# Nanobody replacements against a Brachypodium reverse transcriptase zinc-binding domain-containing protein

A tryptophan on a helix, ringed by nanobody side chains, marks the modelled binding site on the target, a reverse transcriptase zinc-binding domain-containing protein from Brachypodium distachyon. All structures and binding effects here are computed and would need experiments to confirm them.

Target sequence: MDEDINHLMLGCVVSRQIWFSVLDRWEKREWVPGALSTMADWWPSLDAGGRKNRRNLNTAVTLVCWSIWKHRNAVVFDGATPSVSQVLRVISQEGDAWPRQRAS

Starting nanobody (VHH): QVQLQESGGGLVQAGGSLRLSCTTSGLTDDNNIISWFRQAPGEEREFVGAILVLIGDLDYADSVKGRFTISRDNAKNTFYLQMNSLKTEDTAVYYCAALRIIIDGGIELKDYWGQGTQVTVSS

Computed backbone of the complex, before any changes:
Amino acid sequence: MDEDINHLMLGCVVSRQIWFSVLDRWEKREWVPGALSTMADWWPSLDAGGRKNRRNLNTAVTLVCWSIWKHRNAVVFDGATPSVSQVLRVISQEGDAWPRQRAS
Amino acid sequence: QVQLQESGGGLVQAGGSLRLSCTTSGLTDDNNIISWFRQAPGEEREFVGAILVLIGDLDYADSVKGRFTISRDNAKNTFYLQMNSLKTEDTAVYYCAALRIIIDGGIELKDYWGQGTQVTVSS
């Protein structure tokens, strides 16, 4: 069960495309996780540049993870077709203006 | 460690309402996803709904949207599943589960499941 979380959140093709799009918009392409990244290593490695920025980053990362998790549930339990654009739309709707906040 | 206890199940007529409770212990912050699942005899476990506790954001399976709602108490260690307009097909054992979001460490789904509470909807 728990070995799938790193793959779900960071390693699978859909999640990697989501992270690329999100992190490119944040101007942090160097943070894009690899296929074998783990949450335990990747998330702490992100340098937010201060305590307030760290809180904002953690909320944003949580929002992306939540949106990926909701999408997986829709695919698995409601028969939805996997869609990067749908997940990005959900992230935008729920996290309005978040990519525009000063992250650095 | 983390423990979850469901309560509030019972027998109810179709069209009726029932509120389930999930009392949590061992969750030290609000960085969690609290979920409800259900399982009818001979069926696979089915997702019902979830709350991202920190921001209060909600998700529901299509089969229960508009009829079920998730909420939490002010003490923040009990989550509710309010089930309205119940149908016979809602008959199942209902489980709550926790997925911990470990800040700077990742999201885990562990074997933190309650024991379940039976909901029976009669026609």
């Amino acid at each position: 069960m728990d070995e799938d979380i790193n793959h779900l959140m960071l390693g699978c093709v859909v999640s990697r495309q989501i992270w690329f799009s999100v992190l490119d918009r944040w101007e942090k392409r160097e943070w894009v996780p690899g296929a074998l990244s783990t949450m335990a290593d990747w998330w702490p490695s992100l340098d937010a540049g201060g305590r307030k920025n760290r809180r904002n980053l953690n909320t944003a990362v949580t929002l992306v993870c939540w949106s990926i998790w909701k999408h997986r549930n829709a695919v698995v339990f409601d028969g939805a077709t996997p869609s990067v654009s749908q997940v990005l739309r959900v992230i935008s709707q729920e996290g309005d203006a978040w990519p525009r906040q000063r992250a650095s | 460690q983390v423990q979850l206890q469901e309560s509030g199940g019972g027998l109810v007529q179709a069209g009726g309402s029932l509120r389930l409770s999930c009392t949590t212990s061992g969750l030290t912050d609000d960085n969690n996803i609290i979920s409800w699942f259900r399982q009818a005899p001979g069926e696979e476990r089915e997702f019902v709904g979830a709350i991202l506790v920190l921001i209060g954001d909600l998700d529901y399976a299509d089969s229960v949207k508009g009829r079920f709602t998730i909420s939490r108490d002010n003490a923040k260690n009990t989550f509710y599943l309010q089930m309205n307009s119940l149908k016979t097909e809602d008959t199942a054992v209902y489980y709550c589960a926790a997925l911990r979001i470990i800040i700077d460490g990742g999201i885990e789904l562990k074997d933190y499941w309650g024991q379940g509470t039976q909901v029976t909807v009669s026609s």

Numbering is sequential along each chain and follows no antibody scheme. The tryptophan, target Trp66, meets binder Ile33 from the first binding loop (CDR1) and Ala50, Leu52, Asp57 and Asp59 from CDR2. The binder's framework residues Phe37 and Phe47 cover target Phe77, while CDR3 reaches target Trp43 and Trp69. Each mutant is made from the current lead, the best design so far.

## L109M

L109M, in CDR3, is predicted to be beneficial. Leucine only grazes target Ile5, whereas methionine packs against it, probably because its longer, unbranched side chain reaches further. This mutant becomes the current lead.

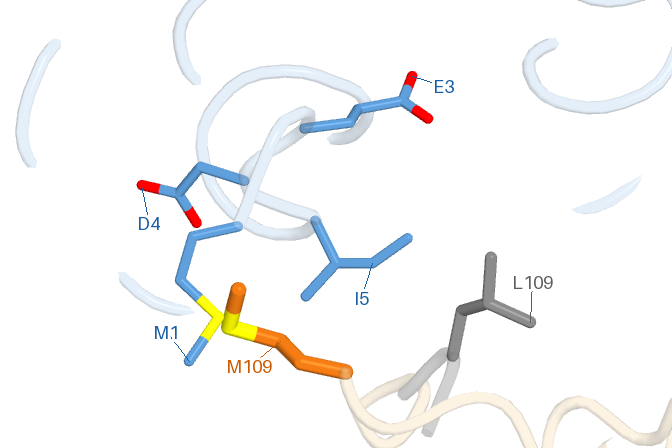
L109M beside target Met1, Glu3, Asp4 and Ile5, with the old side chain gray, the new one orange and target residues blue. Each close-up shows one of several predicted models, with close polar atoms joined by dashes; the discussion ignores those that don't recur across predictions.

## L99K and G105N

With L99K and G105N in CDR3, predicted affinity falls sharply. Binder Leu99 rests on target Trp69, while Gly105 has no lasting contact. The mutant cannot be placed reliably, so its contacts are unknown. Burying lysine's charge against the tryptophan is a plausible cost, although Asn105 may contribute. Neither replacement is kept.

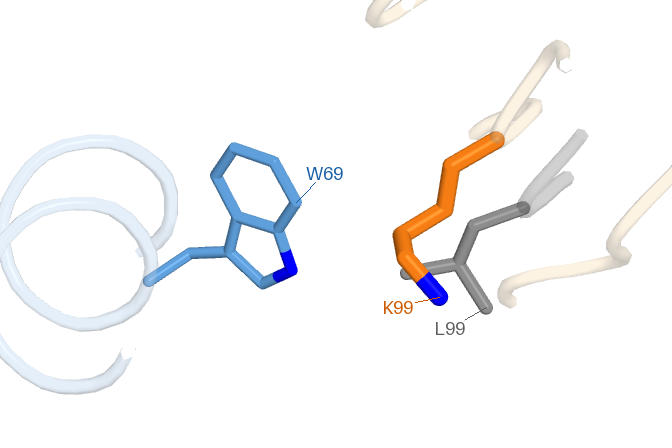
L99K next to target Trp69.

## I51F and M109Y

The predicted effect of I51F in CDR2 with M109Y in CDR3 is strongly negative. In the current lead, Ile51 skims target Trp66 and Met109 lies against target Ile5. Either rigid aromatic ring could crowd its surroundings, but no dependable complex emerges to show this. The pair is dropped.

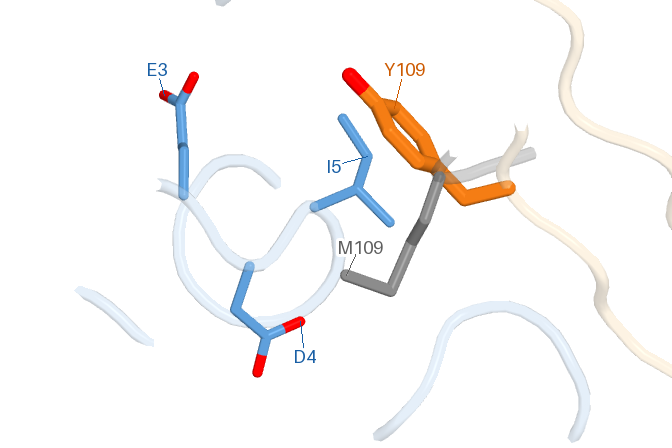
M109Y, overlaid on the earlier design's pose, with target Glu3, Asp4 and Ile5.

## D57M

D57M, in CDR2, is expected to reduce affinity. Binder Asp57 packs against and hydrogen-bonds to target Trp66 and forms a salt bridge with target Lys70, despite sitting near the like-charged target Glu94. The mutant's position is uncertain, but losing those polar bonds may outweigh any relief from repulsion. Asp57 stays.

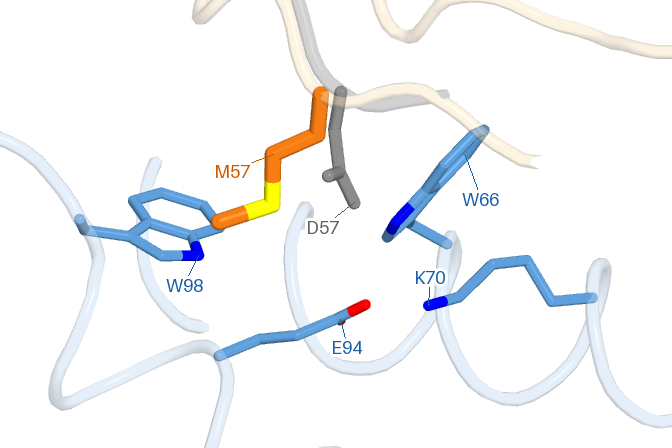
D57M among target Trp66, Lys70, Glu94 and Trp98.

## S35Q and G106S

Combining S35Q in CDR1 with G106S in CDR3 gives a mutant that is far inferior by the score. Binder Ser35 and Gly106 only brush target Trp69 and Met39, respectively. Small residues may be needed here for space or loop flexibility, though the mutant yields no trustworthy structure. The current lead stands.

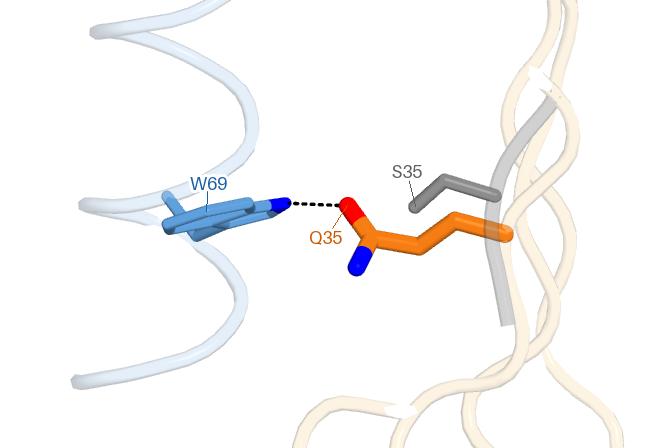
S35Q near target Trp69.

## S35D and L52E

S35D in CDR1 and L52E in CDR2 are together predicted to be highly deleterious. Binder Leu52 sits against target Trp66 and Trp98, and Ser35 lies at the edge of target Trp69. No clear binding mode remains, perhaps because carboxylates are costly to strip of water beside aromatic rings. Both replacements are discarded.

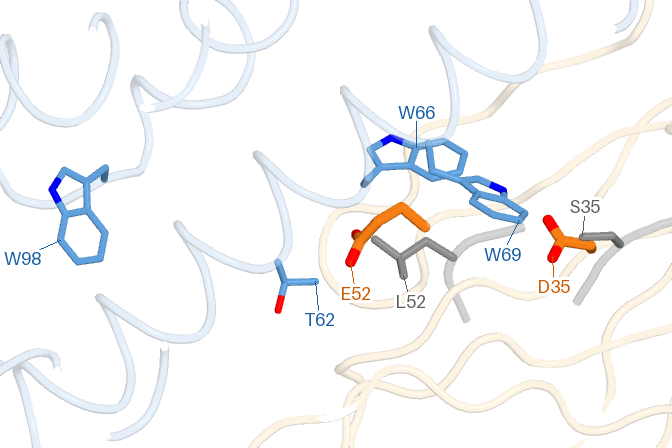
L52E and S35D with target Thr62, Trp66, Trp69 and Trp98.

## L52V

L52V, in CDR2, is predicted to be roughly neutral. Valine gives up leucine's packing with target Trp66 and Trp98 and just reaches target Leu63. The nanobody shifts: its Phe37 moves from target Phe77 to Trp69, its Phe47 trades target Trp69 for Lys70, and its Ile33 leaves target Trp69. Binder Asp59 also gains a salt bridge with target Lys70. Gains and losses appear to cancel, and the current lead keeps Leu52.

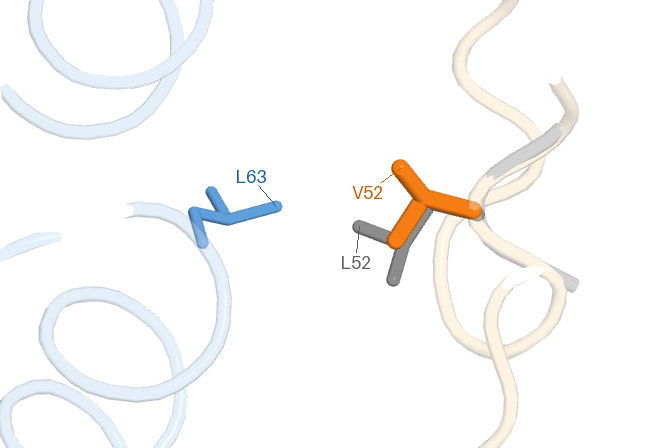
L52V near target Leu63, with the old binder overlaid on the new pose.

## D57N and M109L

Predicted affinity falls steeply when D57N in CDR2 accompanies M109L in CDR3. Asparagine cannot keep aspartate's salt bridge to target Lys70, and leucine reverses the earlier replacement beside target Ile5. Both could matter, but the modelled complex is too uncertain to divide the cost. Neither is retained.

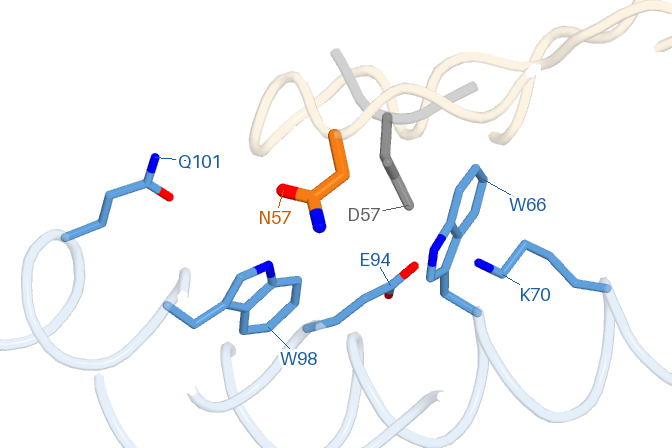
D57N with target Trp66, Lys70, Glu94, Trp98 and Gln101.

## G105W and M109L

The CDR3 pair G105W and M109L is expected to reduce affinity greatly. The methionine that meets target Ile5 is again removed, and a bulky ring replaces a glycine with no stable target partner. The loop may be distorted, although there is no reliable pose to inspect. The current lead is unchanged.

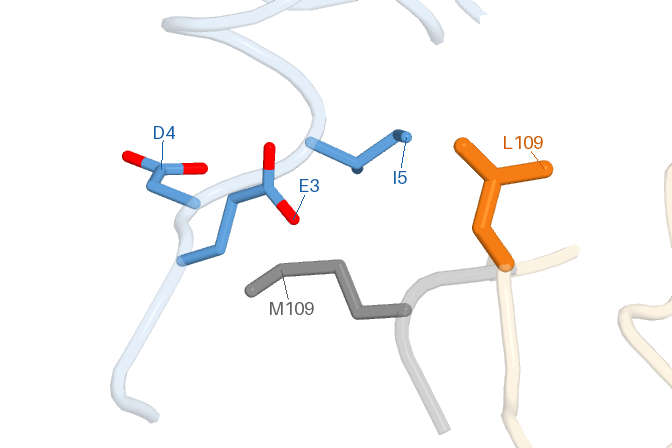
M109L, superposed on the earlier design's pose, beside target Glu3, Asp4 and Ile5.

## A50K and G106H

For A50K in CDR2 with G106H in CDR3, the predicted effect is markedly negative. Binder Ala50 tucks against target Trp66 and Trp69, where a long, charged lysine probably fits poorly. Histidine also adds bulk where glycine lightly touches target Met39. The mutant finds no convincing orientation and is set aside.

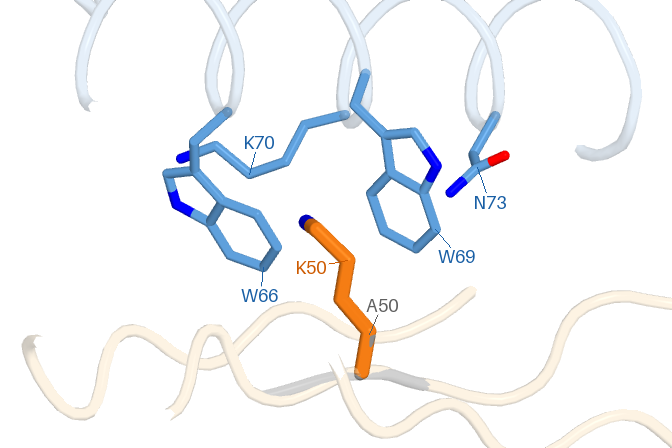
A50K, placed on the earlier design's pose, with target Trp66, Trp69, Lys70 and Asn73.

## D57L

D57L, in CDR2, is inferior to the current lead by the score. Leucine branches like aspartate but can form neither its hydrogen bond to target Trp66 nor its salt bridge to target Lys70. The new contacts are unresolved, but as with methionine, a nonpolar side chain seems an inadequate substitute. It is not adopted.

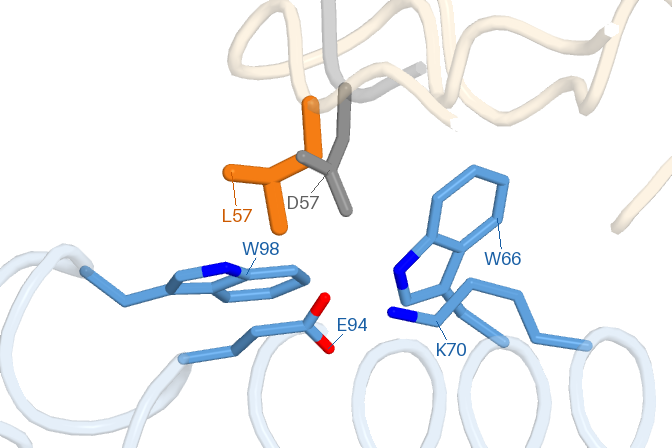
D57L alongside target Trp66, Lys70, Glu94 and Trp98.

## D57G

At the same position, D57G is predicted to be severely deleterious. Glycine removes the side chain that meets target Trp66 and Lys70, and the binder's placement becomes unclear. The penalty exceeds that of methionine or leucine, suggesting that packing or backbone restraint matters as well as polarity. Aspartate remains.

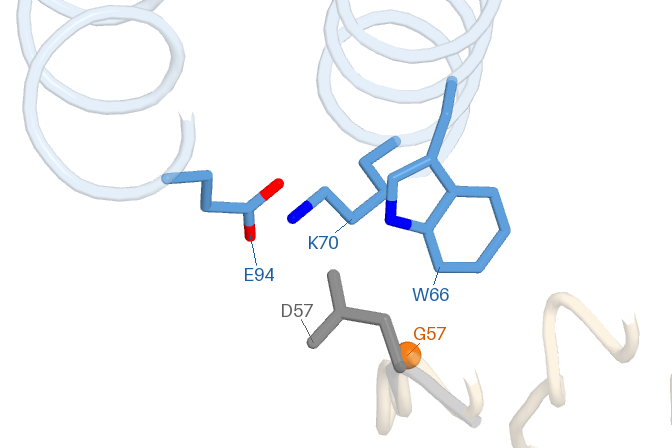
D57G, overlaid on the earlier design's pose, with target Trp66, Lys70 and Glu94.

## L99I and D104F

With L99I and D104F in CDR3, predicted affinity falls. Isoleucine branches closer to the backbone than leucine and may fit target Trp69 less well. Phenylalanine may be left exposed where aspartate hardly reaches target Asn58. Without a well-defined complex, both explanations are tentative, and the pair is dropped.

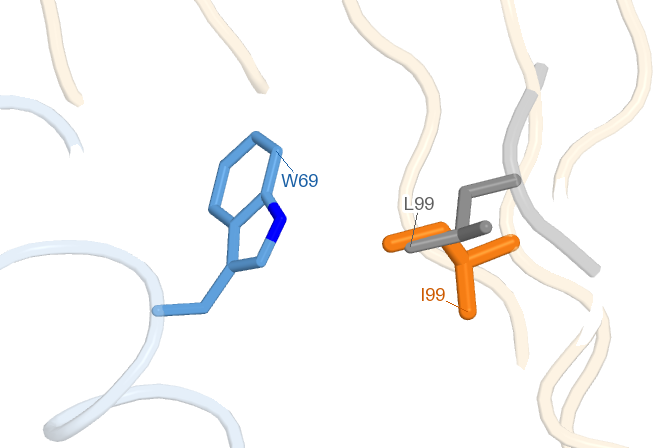
L99I beside target Trp69.

## I55R and D111H

I55R in CDR2 with D111H in CDR3 is expected to enhance affinity greatly. Binder Ile55 lies against target Trp98, whereas the arginine packs along target Leu63 and hydrogen-bonds to the backbone of target Glu94. Binder His111 reaches target Ile5, where aspartate has no persistent contact.

Meanwhile, binder Leu52 leaves target Trp98, and binder Asp57 loses its hydrogen bond and salt bridge, so those bonds are evidently dispensable in this setting. The new contacts or the more positive charge may explain the gain, but neither replacement is tested alone. Both enter the current lead.

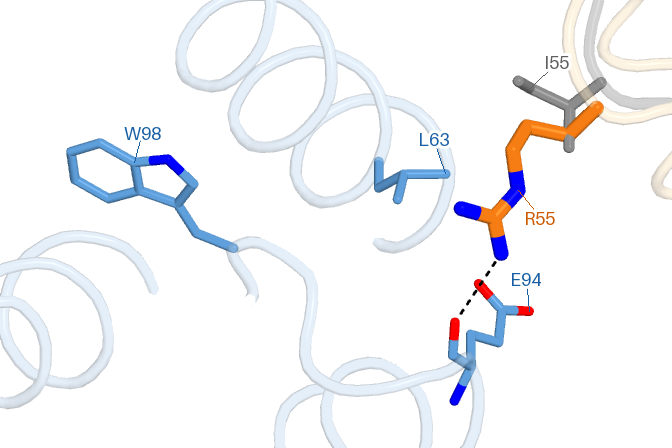
I55R with target Leu63, Glu94 and Trp98.

## L58P and D59T

The predicted effect of L58P and D59T, neighbors in CDR2, is negative. Threonine preserves aspartate's packing with target Trp66 and Lys70. Proline loses leucine's marginal contact with target Trp66, and binder Asp57 also stops packing against that ring. Proline may reshape the backbone, though the lost charge could also matter. Neither is carried forward.

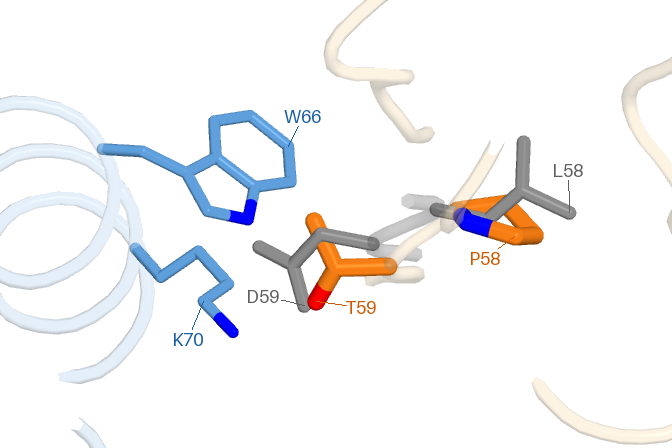
D59T and L58P near target Trp66 and Lys70.

## N31Y and L54I

Predicted affinity rises with N31Y in CDR1 and L54I in CDR2. Neither original residue contacts the target consistently. Tyrosine now lies across target Asn58, Thr59 and Thr62, and hydrogen-bonds to target Thr59 and the backbone of target Arg55. Its ring and hydroxyl seem well suited to this polar helical patch.

Binder Ile54 only grazes target Thr59, while binder Met109 gains contact with target Cys65. The tyrosine makes the more extensive contacts, but its share of the gain is not isolated. The double mutant becomes the current lead.

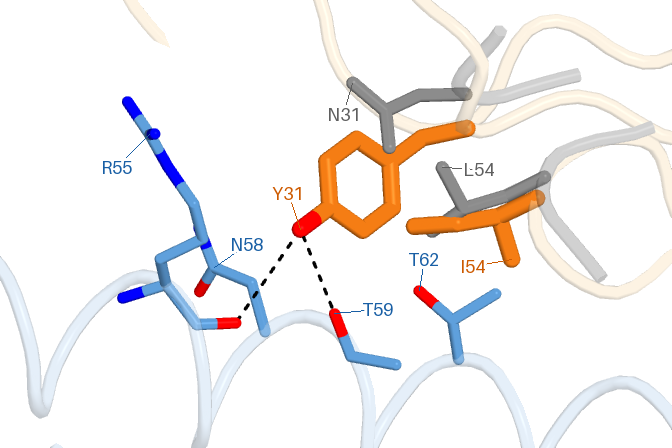
N31Y and L54I with target Arg55, Asn58, Thr59 and Thr62.

## K110E

K110E, in CDR3, is predicted to be strongly deleterious. Neither lysine nor glutamate holds a target contact, so direct interactions do not explain this. Elsewhere, binder Tyr31 loses its bond to the backbone of target Arg55, and binder Met109 leaves target Cys65. The charge reversal may act through loop shape or overall electrostatics. Lys110 is kept.

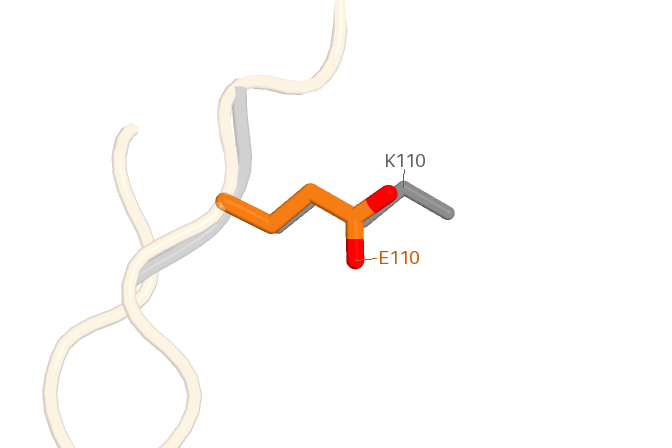
K110E, with no target residue near enough to draw.

## I107V and K110E

The CDR3 mutant carrying I107V and K110E is inferior by the score. Like isoleucine, valine nestles against target Met39, Trp43 and Pro44, and binder Glu110 again has no target partner. The loss is milder than with K110E alone, so valine may compensate in part, though the contacts do not show how. The current lead stands.

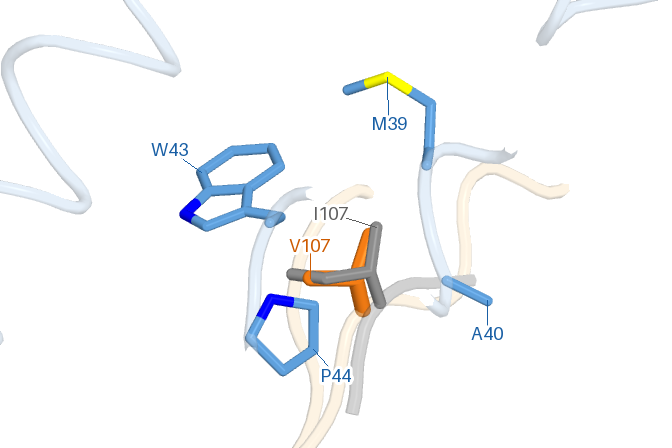
I107V beside target Met39, Ala40, Trp43 and Pro44.

## D57N and K110E

D57N in CDR2 with K110E in CDR3 is expected to reduce affinity sharply. Asparagine stays against target Trp66 and turns the like-charge encounter with target Glu94 into a hydrogen bond, while binder His111 gains target Met1. However, binder Tyr31 loses its target Arg55 bond and Thr59 packing, and binder Met109 loses target Cys65. These losses resemble those of K110E alone, which could mask any effect of asparagine. The pair is not kept.

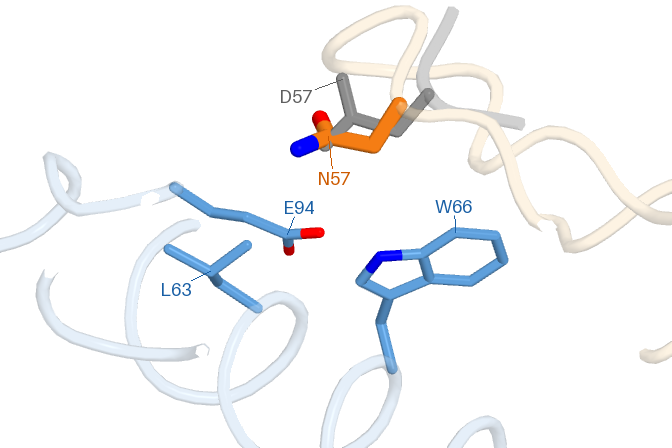
D57N with target Leu63, Trp66 and Glu94.

## The final design and what the target favors

The best design carries N31Y, L54I, I55R, L109M and D111H. It is far superior to the start by the score, and its interface is modelled with confidence.

Final sequence: QVQLQESGGGLVQAGGSLRLSCTTSGLTDDYNIISWFRQAPGEEREFVGAILVIRGDLDYADSVKGRFTISRDNAKNTFYLQMNSLKTEDTAVYYCAALRIIIDGGIEMKHYWGQGTQVTVSS

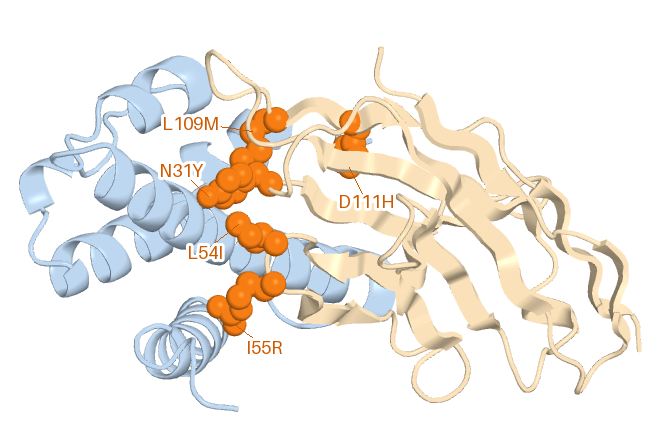
The whole final complex, with the target pale blue, the binder pale orange and side chains that differ from the start as orange spheres.

The predictions favor a largely nonpolar cover over the target's aromatic residues. Binder Ile33, Ala50, Leu52 and Leu99 surround target Trp66 and Trp69, and binder Phe37 and Phe47 cover target Phe77. Binder Ile101, Ile102 and Ile107 gather on target Trp43. Valine is tolerated at binder position 52, while position 109 favors a flexible methionine, which ends up against target Ile5, Met9, Met39 and Cys65.

Around this core, the preferred models have side chains that combine packing surface with polarity, each introduced as part of a pair. Binder Tyr31 sits on the target Thr59 patch, binder Arg55 along target Leu63, and binder His111 against target Ile5 and Trp69. At binder position 57, aspartate fares better than methionine, leucine or glycine. At 110, lysine fares much better than glutamate despite making no steady contact.

Less certainly, because the evidence comes from double mutants, the predictions disfavor new charges beside the tryptophans at binder positions 35, 50, 52 and 99, and larger residues in place of the CDR3 glycines at 105 and 106.